Antibody Fv variants against a viral helix-turn-helix DNA binding domain protein

The target was a viral helix-turn-helix DNA binding domain protein: MSDHQRTLRTVAEANGWTRRVESPWSWWSESYVRETGGQSERIHLRWRQGRLTDVAAYNHIGVIVVPKRAKVREVRELLESARE

The starting Fv, with each chain numbered sequentially, was: VH: EVQLVQSGAEVKKPGSSVKVSCKASGGNFRFSNFSWVRQAPGQGLEWMGVITPLFDYTNYAQKFQGRVTITADESTSTAYMELSSLRSEDTAVYYCARDSLLVRLENSRTYWGQGTLVTVSS VL: NFMLTQPHSVSESPGKTVTISCTRSSGSIGDNSVQWYQQRPGSAPTTVIYDNSKRPSGVPDRFSGSIDSSSNSASLTISGLKTEDEADYYCQSSEPTEPVYVFGGGTKLTVL

Predicted complex (target, then binder):
């Protein structure tokens, strides 16, 4: 597990996200889920050789973003900002 | 309170381009989706595309792929939609619409700009 | 892609109740949230229902939304109709795997 992956896990836990490890057959490596007032948010991450390669984010509307070039910093900002 | 203020009405000739602005206040610009939706006279709402400023991510409706460019300027909290190769069928009111990326009690609804009439005529 | 089908128009008397349907052509109505927008003549749309059934602050509780998995549809219900409710109403949902929004064709509500 890379330092970036460890950092995102720490940030997610501090901000009320529940981590789910995906099966080895899934396209996604892990996801983070948070629920508030019956609404759910979900972020899927794919890691390959310690690098973040794919991100998908979902909210109550549905799929919000599927960037081809997501960076750890942008995911960190997303995990931290939802508490405002 | 989130507010979206769009640029003024435009009259354009066929073959030209138009760029409409949508200035956002309130809410968090980076953690928003900005969609562009148009409405031809007497017609329904038609989704054109979206930008997510946090990821600099765009997605366009297939009908407009190759003619539409959606951009965002975080320093001015402004989203833009540019439509090229204008035709008379592009005459419509163009709306920006903002949704939050993440759930927030006060900001989870969609907010709409006032609309911008673009008239394409000879 | 999928379509959302609404009746072209509905009408009802003041004080009565009207229901506007929104049927999804493929995929499950329950997989993505449904929003409802009100548009008065000459005005921008405004949200009256989001996340299937929730009301934004300032929207009267006589507006309600629901989904029905068996008919693969959403419904907007307006009770105690007022003449000010006369408007066009649009449902909206999203593709399950891409950030693509889909609008219904719209329903003109007449209050007579």

All structures and outcomes here came from computed predictions, and no affinity was measured.

The first mutant, H:Thr52Asp in CDR-H2, was strongly disfavored by the calculation (H: and L: mark the binder's heavy and light chains, and target residues have no prefix). The threonine had rested against target Val65, and with aspartate no reliable binding pose emerged. Burying a charge beside a hydrophobic side chain was probably too costly. The starting design remained the current lead.

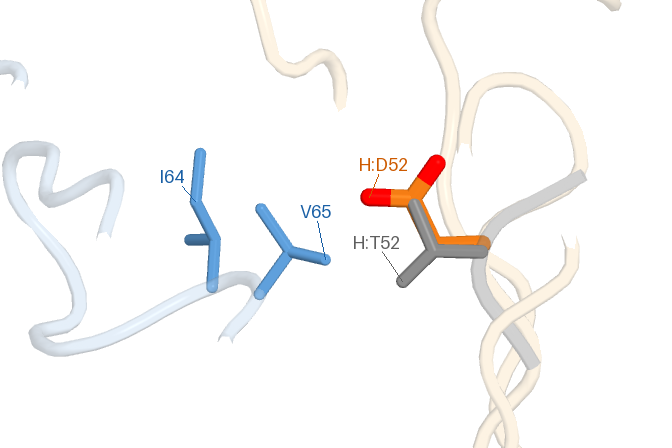
H:Thr52Asp near target Ile64 and Val65, with the old side chain in gray, the new one in orange and target residues in blue. Throughout, dashed lines are the polar contacts of just the one model drawn; the text counts only contacts that most of the models share.

H:Leu101Arg, in CDR-H3, was predicted to impair binding. The leucine had lain against Ile64 and Leu78 while its backbone hydrogen-bonded to Asn59. The arginine mutant could not be placed with confidence, which suggested that this nonpolar patch had little tolerance for a long, charged side chain.

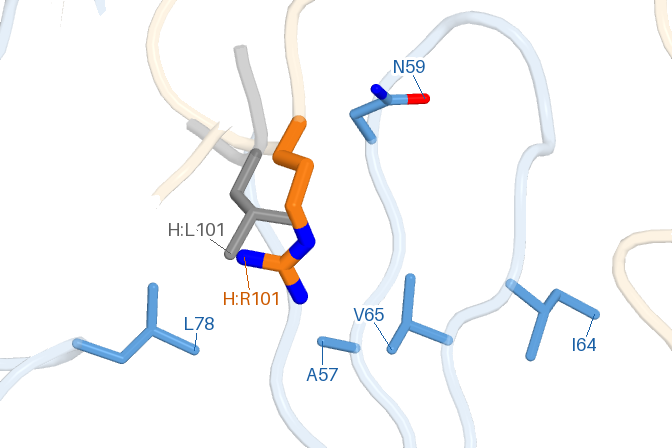
H:Leu101Arg with target Asn59, Ile64 and Leu78.

Predicted affinity fell with H:Val103Thr, further along CDR-H3. The valine had contacted Gln39 and Glu41, with a hydrogen bond from its backbone to the latter. Threonine is nearly the same shape but trades a methyl for a hydroxyl, so nonpolar character may have mattered even among polar neighbors. The mutant's pose was too uncertain to confirm this.

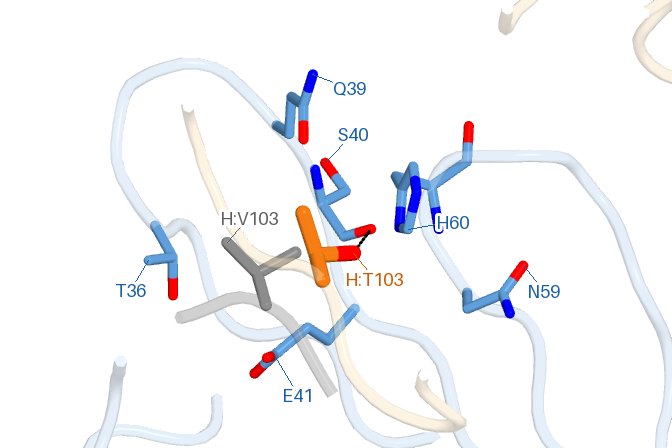
H:Val103Thr with target Thr36, Gln39 and Glu41.

The double mutant H:Asn28Arg/L:Lys54Arg, in CDR-H1 and CDR-L2, was expected to enhance affinity. H:Asn28 had only grazed Glu84, whereas arginine formed a salt bridge with it and a hydrogen bond to the backbone of Ala82. L:Arg54 kept the lysine's contact with Gln39 and added a hydrogen bond to the backbone of Gly37. Arginine's reach and hydrogen-bond donors plausibly suited both target loops, though neither edit could be credited alone. This mutant became the current lead.

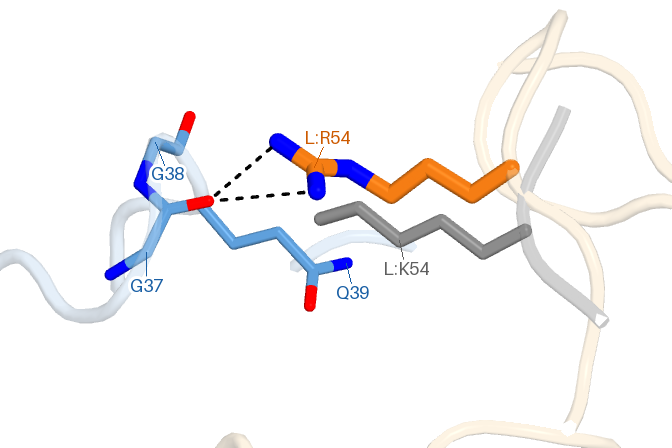
L:Lys54Arg with target Gly37, Gly38 and Gln39.

H:Arg28Thr was predicted to destabilize the complex relative to that new lead. The short threonine made no lasting contact with the target, giving up the bonds to Ala82 and Glu84. In the light chain, L:Asp51 and L:Arg54 lost their hydrogen bonds to Gln39 and Gly37, and L:Tyr101 left Ile61. The arginine therefore seemed a useful anchor at the target's C-terminus, and it stayed.

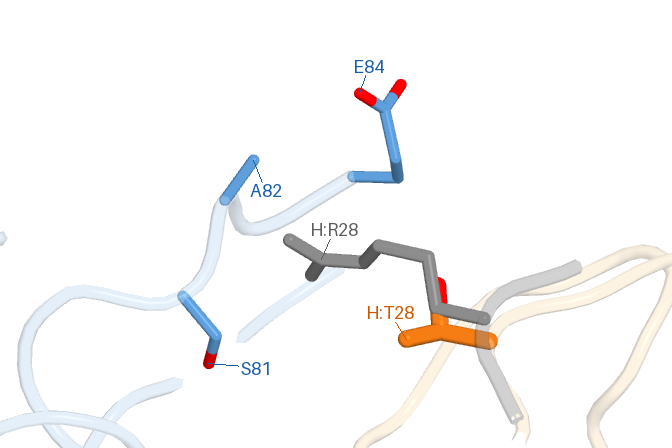
H:Arg28Thr with target Ser81, Ala82 and Glu84.

H:Gly27Lys/H:Val103Gln, in CDR-H1 and CDR-H3, was expected to reduce affinity sharply. The glycine had brushed Glu84, and the lysine found no steady partner. The glutamine hydrogen-bonded to Gln39 and touched Asn59 and His60, but abandoned the valine's contacts with Thr36 and Glu41. L:Arg54 also lost its bond to Gly37. A longer, polar side chain may have fitted the valine's site poorly, although the lysine could have shared the blame.

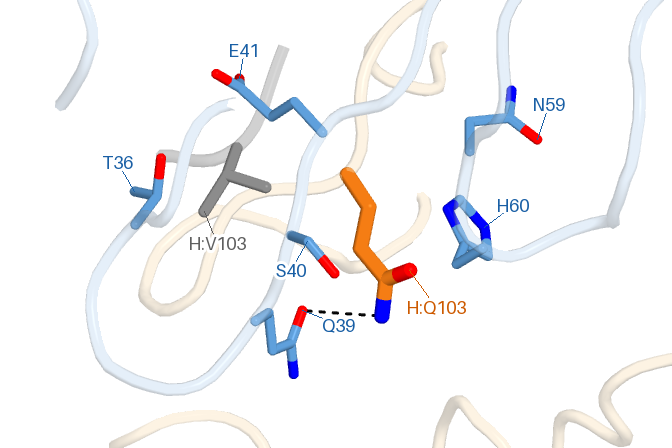
H:Val103Gln with target Thr36, Gln39, Glu41, Asn59 and His60.

The calculation favored H:Leu102Val in CDR-H3. Leucine had sat against Glu41 and Leu78, while valine leaned on Arg83 instead, and neighboring H:Val103 lost its backbone hydrogen bond to Glu41. These contacts did not readily explain a gain, though a compact, beta-branched residue may have let the loop settle more comfortably. The edit was carried into the current lead.

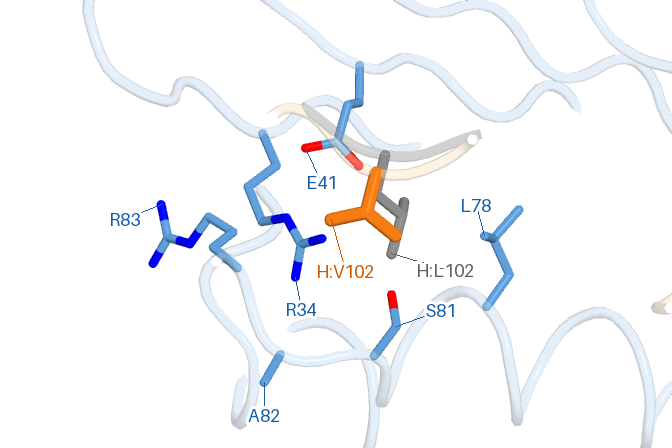
H:Leu102Val with target Glu41, Leu78 and Arg83.

With H:Val103His, predicted affinity fell steeply. Histidine retained the contacts with Thr36, Gln39 and Glu41, reached Asn59, and hydrogen-bonded to His60 and the Ser40 backbone, while its own backbone bonded to Glu41. Elsewhere in the loop, however, H:Leu101 lost its backbone bond to Asn59, and H:Leu105 lost its main-chain pairing with Glu84. The bulky ring apparently gained its contacts at the expense of its neighbors.

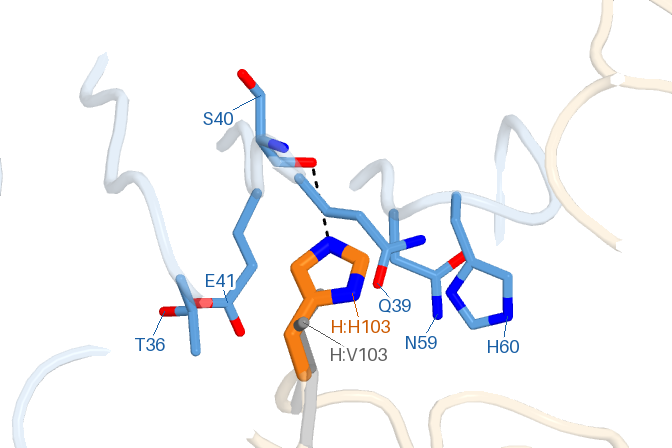
H:Val103His with target Ser40, Glu41, Asn59 and His60.

L:Asp51Glu, in CDR-L2, was predicted to impair binding severely. Aspartate had hydrogen-bonded to Gln39, whereas glutamate simply lay against His60. Since the charge was unchanged, the likely problem was length, with the extra methylene carrying the carboxylate out of position.

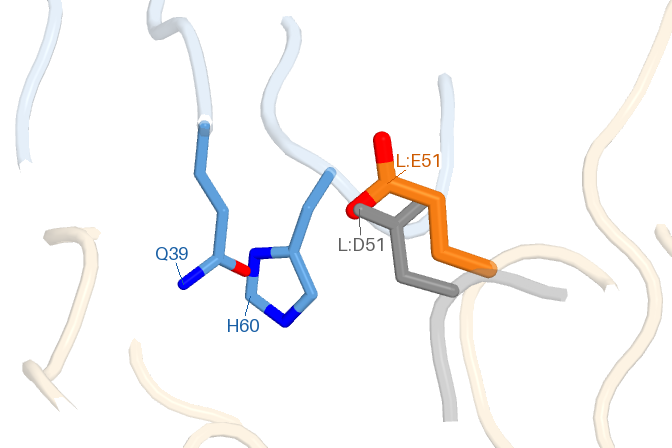
L:Asp51Glu with target Gln39 and His60.

L:Glu95Arg, a charge reversal in CDR-L3, was disfavored by the calculation. Both residues were peripheral, the glutamate skimming Val63 and the arginine Ile64. H:Val103 regained its backbone bond to Glu41, L:Tyr50 met His60 and L:Arg54 bonded to the Gly38 backbone, but H:Leu101 lost its bond to Asn59. That loss may have outweighed the gains, as the local contacts offered no explanation.

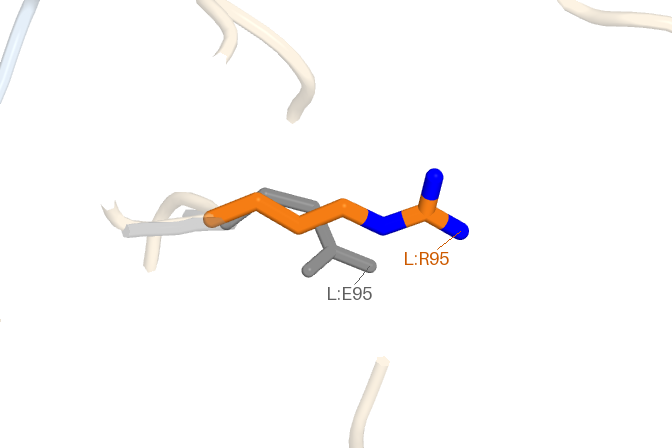
L:Glu95Arg, with no target residue near enough to be drawn.

H:Ser108Val, in CDR-H3, left predicted affinity about the same. Valine gave up the serine's close fit against His60 but kept the hydrogen bond to it, which came from the binder's backbone and so presumably depended little on the side chain. The same gains at Glu41, His60 and Gly38 appeared as in the previous mutant, while the H:Leu105 bond to Glu84 disappeared. The current lead kept its serine.

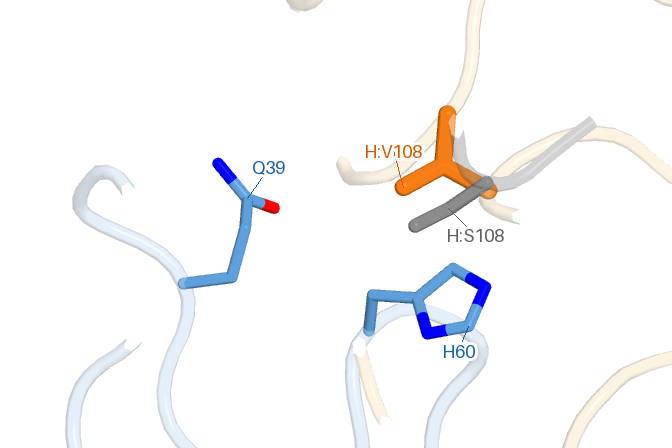
H:Ser108Val with target Gln39 and His60.

H:Val103Asn/L:Pro99Asp, in CDR-H3 and CDR-L3, was predicted to destabilize the complex greatly. Asparagine made hydrogen bonds with Glu41 and the Ser40 backbone but lost touch with Gln39. The proline had nestled against Val63 and Ile64, a hydrophobic stretch that aspartate hardly reached. Despite some new light-chain contacts, H:Phe55 parted from Leu78, and the bonds from H:Leu101 to Asn59 and L:Arg54 to Gly37 were lost. Both edits made a nonpolar contact residue polar, and either could have been responsible.

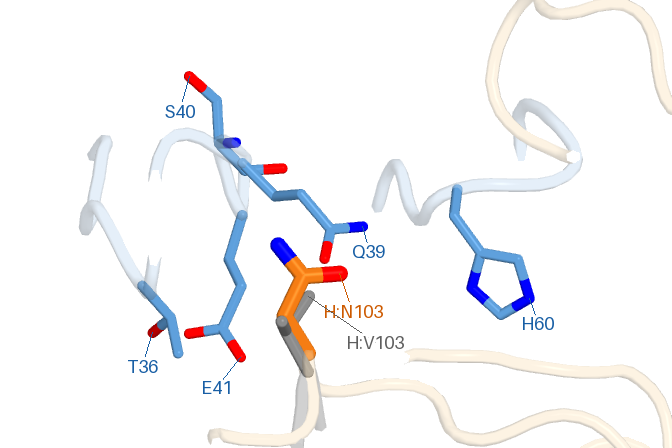
H:Val103Asn with target Thr36, Gln39, Ser40 and Glu41.

The calculation was essentially indifferent to H:Arg30Lys in CDR-H1. Lysine preserved the salt bridge with Glu77 on the target's helix, suggesting that either positive side chain would serve. The main-chain bond between H:Leu105 and Glu84 was lost without evident cost, and the edit was not carried forward.

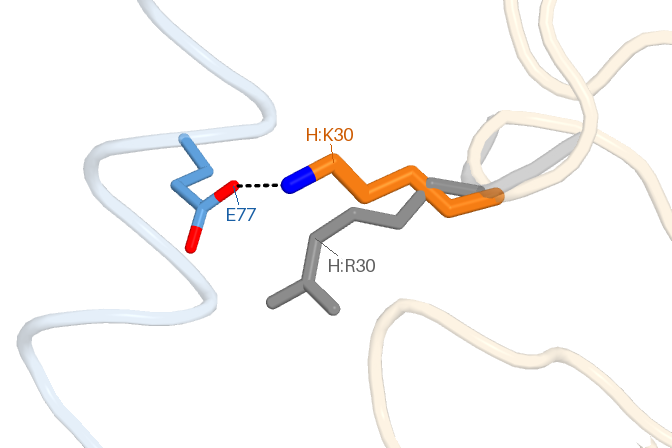
H:Arg30Lys with target Glu77.

H:Leu54Lys, in CDR-H2, was expected to reduce affinity by a wide margin. Leucine had covered Glu77 and Leu78 on the same helix, and the mutant yielded no dependable model of the complex. Although a nearby glutamate might seem to invite lysine, this position probably needed a nonpolar surface against Leu78.

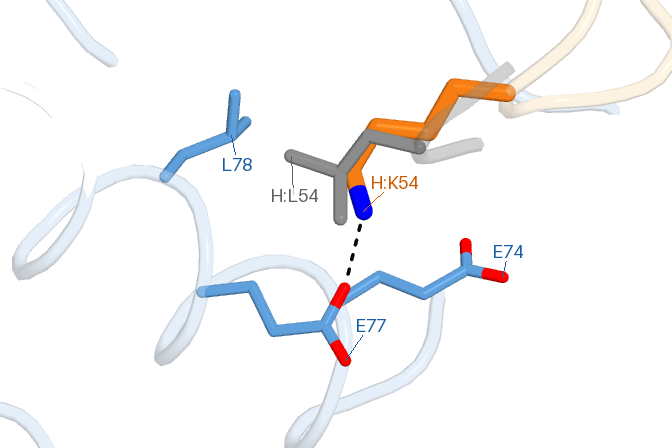
H:Leu54Lys with target Glu74, Glu77 and Leu78.

Predicted binding was little changed by L:Thr97Met in CDR-L3. Threonine and methionine alike made only glancing contact with Val63 and Val66, so the larger side chain seemingly buried little extra surface. The H:Leu105 bond to Glu84 again dropped out, and the current lead stayed as it was.

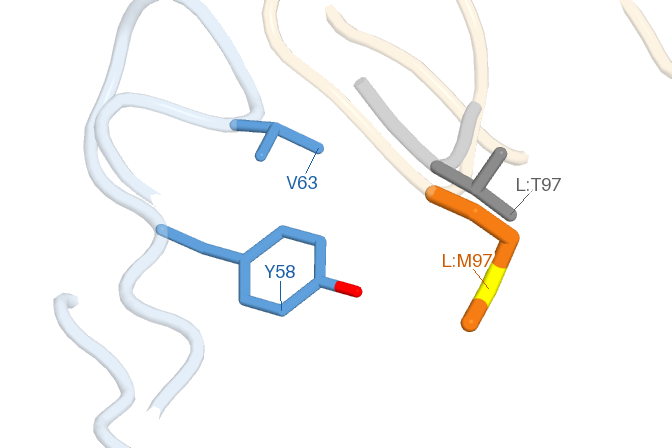
L:Thr97Met with target Tyr58 and Val63.

H:Arg104Asp, a charge reversal in CDR-H3, was predicted to improve binding. Arginine had formed a salt bridge with Glu84, and aspartate stayed against that residue, putting like charges close together. The local chemistry thus did not explain the result. Elsewhere, H:Ser100 gained a hydrogen bond to Glu84 as H:Leu105 lost its own, while L:Gln35 met Ile61 and framework residue L:Tyr50 met His60. A wider adjustment of the interface may have more than paid for the repulsion. This mutant became the current lead.

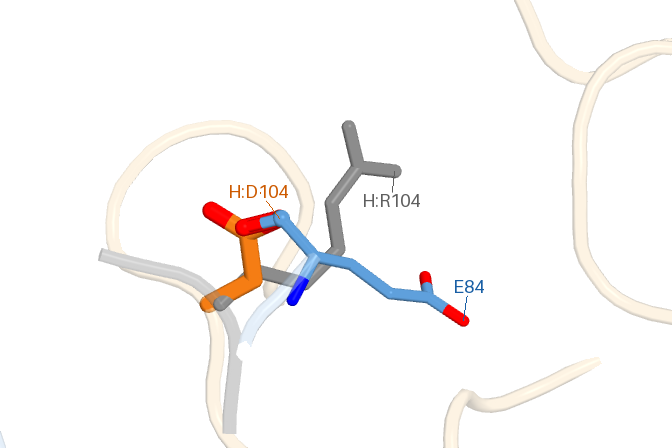
H:Arg104Asp with target Glu84.

H:Thr52Arg, in CDR-H2, was heavily disfavored by the calculation. The threonine's contact with Val65 gave way to an uncertain pose, just as it had with aspartate. With both charges faring badly, the site appeared to prefer a small, neutral residue.

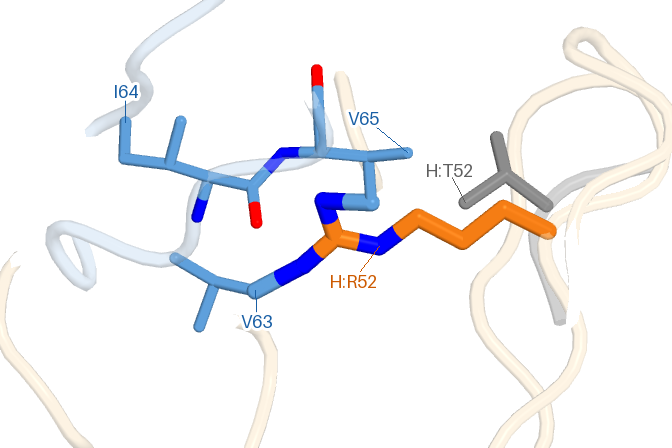
H:Thr52Arg with target Val63, Ile64 and Val65.

For H:Ser100Glu in CDR-H3, predicted affinity fell markedly. The backbone hydrogen bond to Asn59 survived, but the serine's bond to Glu84 vanished and L:Asp51 lost contact with His60. Replacing a small hydrogen-bond donor with a larger carboxylate probably turned an attraction to Glu84 into a repulsion.

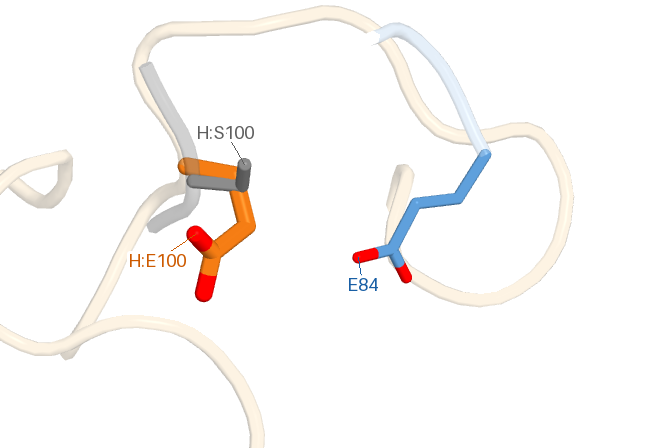
H:Ser100Glu with target Glu84.

The best design overall was H:Asn28Arg/H:Leu102Val/H:Arg104Asp/L:Lys54Arg, which had a confidently modelled interface and was strongly favored over the start by the calculation. Its sequence was: VH: EVQLVQSGAEVKKPGSSVKVSCKASGGRFRFSNFSWVRQAPGQGLEWMGVITPLFDYTNYAQKFQGRVTITADESTSTAYMELSSLRSEDTAVYYCARDSLVVDLENSRTYWGQGTLVTVSS VL: NFMLTQPHSVSESPGKTVTISCTRSSGSIGDNSVQWYQQRPGSAPTTVIYDNSRRPSGVPDRFSGSIDSSSNSASLTISGLKTEDEADYYCQSSEPTEPVYVFGGGTKLTVL

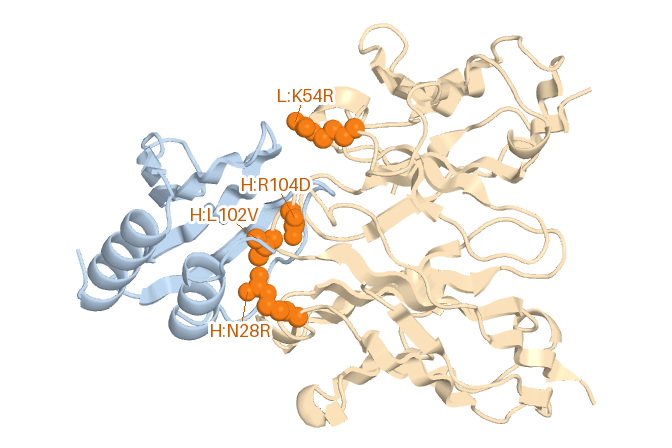
The whole final complex, with the target in pale blue, the binder in pale orange and the side chains that differ from the start as orange spheres.

Taken together, the predictions favored uncharged, largely hydrophobic coverage of the target's Val63 to Pro67 loop and of Leu78. A small H:Thr52 and nonpolar H:Leu54 and H:Leu101 supplied it, along with L:Pro99 and the aromatic H:Phe55 and H:Tyr57, though those aromatics were never varied. In CDR-H3 they favored compact side chains, with a hydrogen-bond donor at H:Ser100, small nonpolar residues at H:Val102 and H:Val103, and H:Asp104 over arginine for reasons that remained unclear.

Around that core, the calculation preferred the short H-bonding acid L:Asp51 near Gln39 and His60, and the pairing of H:Arg28 near Glu84 with L:Arg54 near Gly37. Either H:Arg30 or a lysine there served Glu77, and H:Ser108 and L:Thr97 tolerated the replacements tried. The predictions argued against putting charge into the hydrophobic patch, lengthening L:Asp51, making H:Ser100 acidic or L:Glu95 basic, and replacing H:Val103 with a larger or more polar residue, even one that added hydrogen bonds.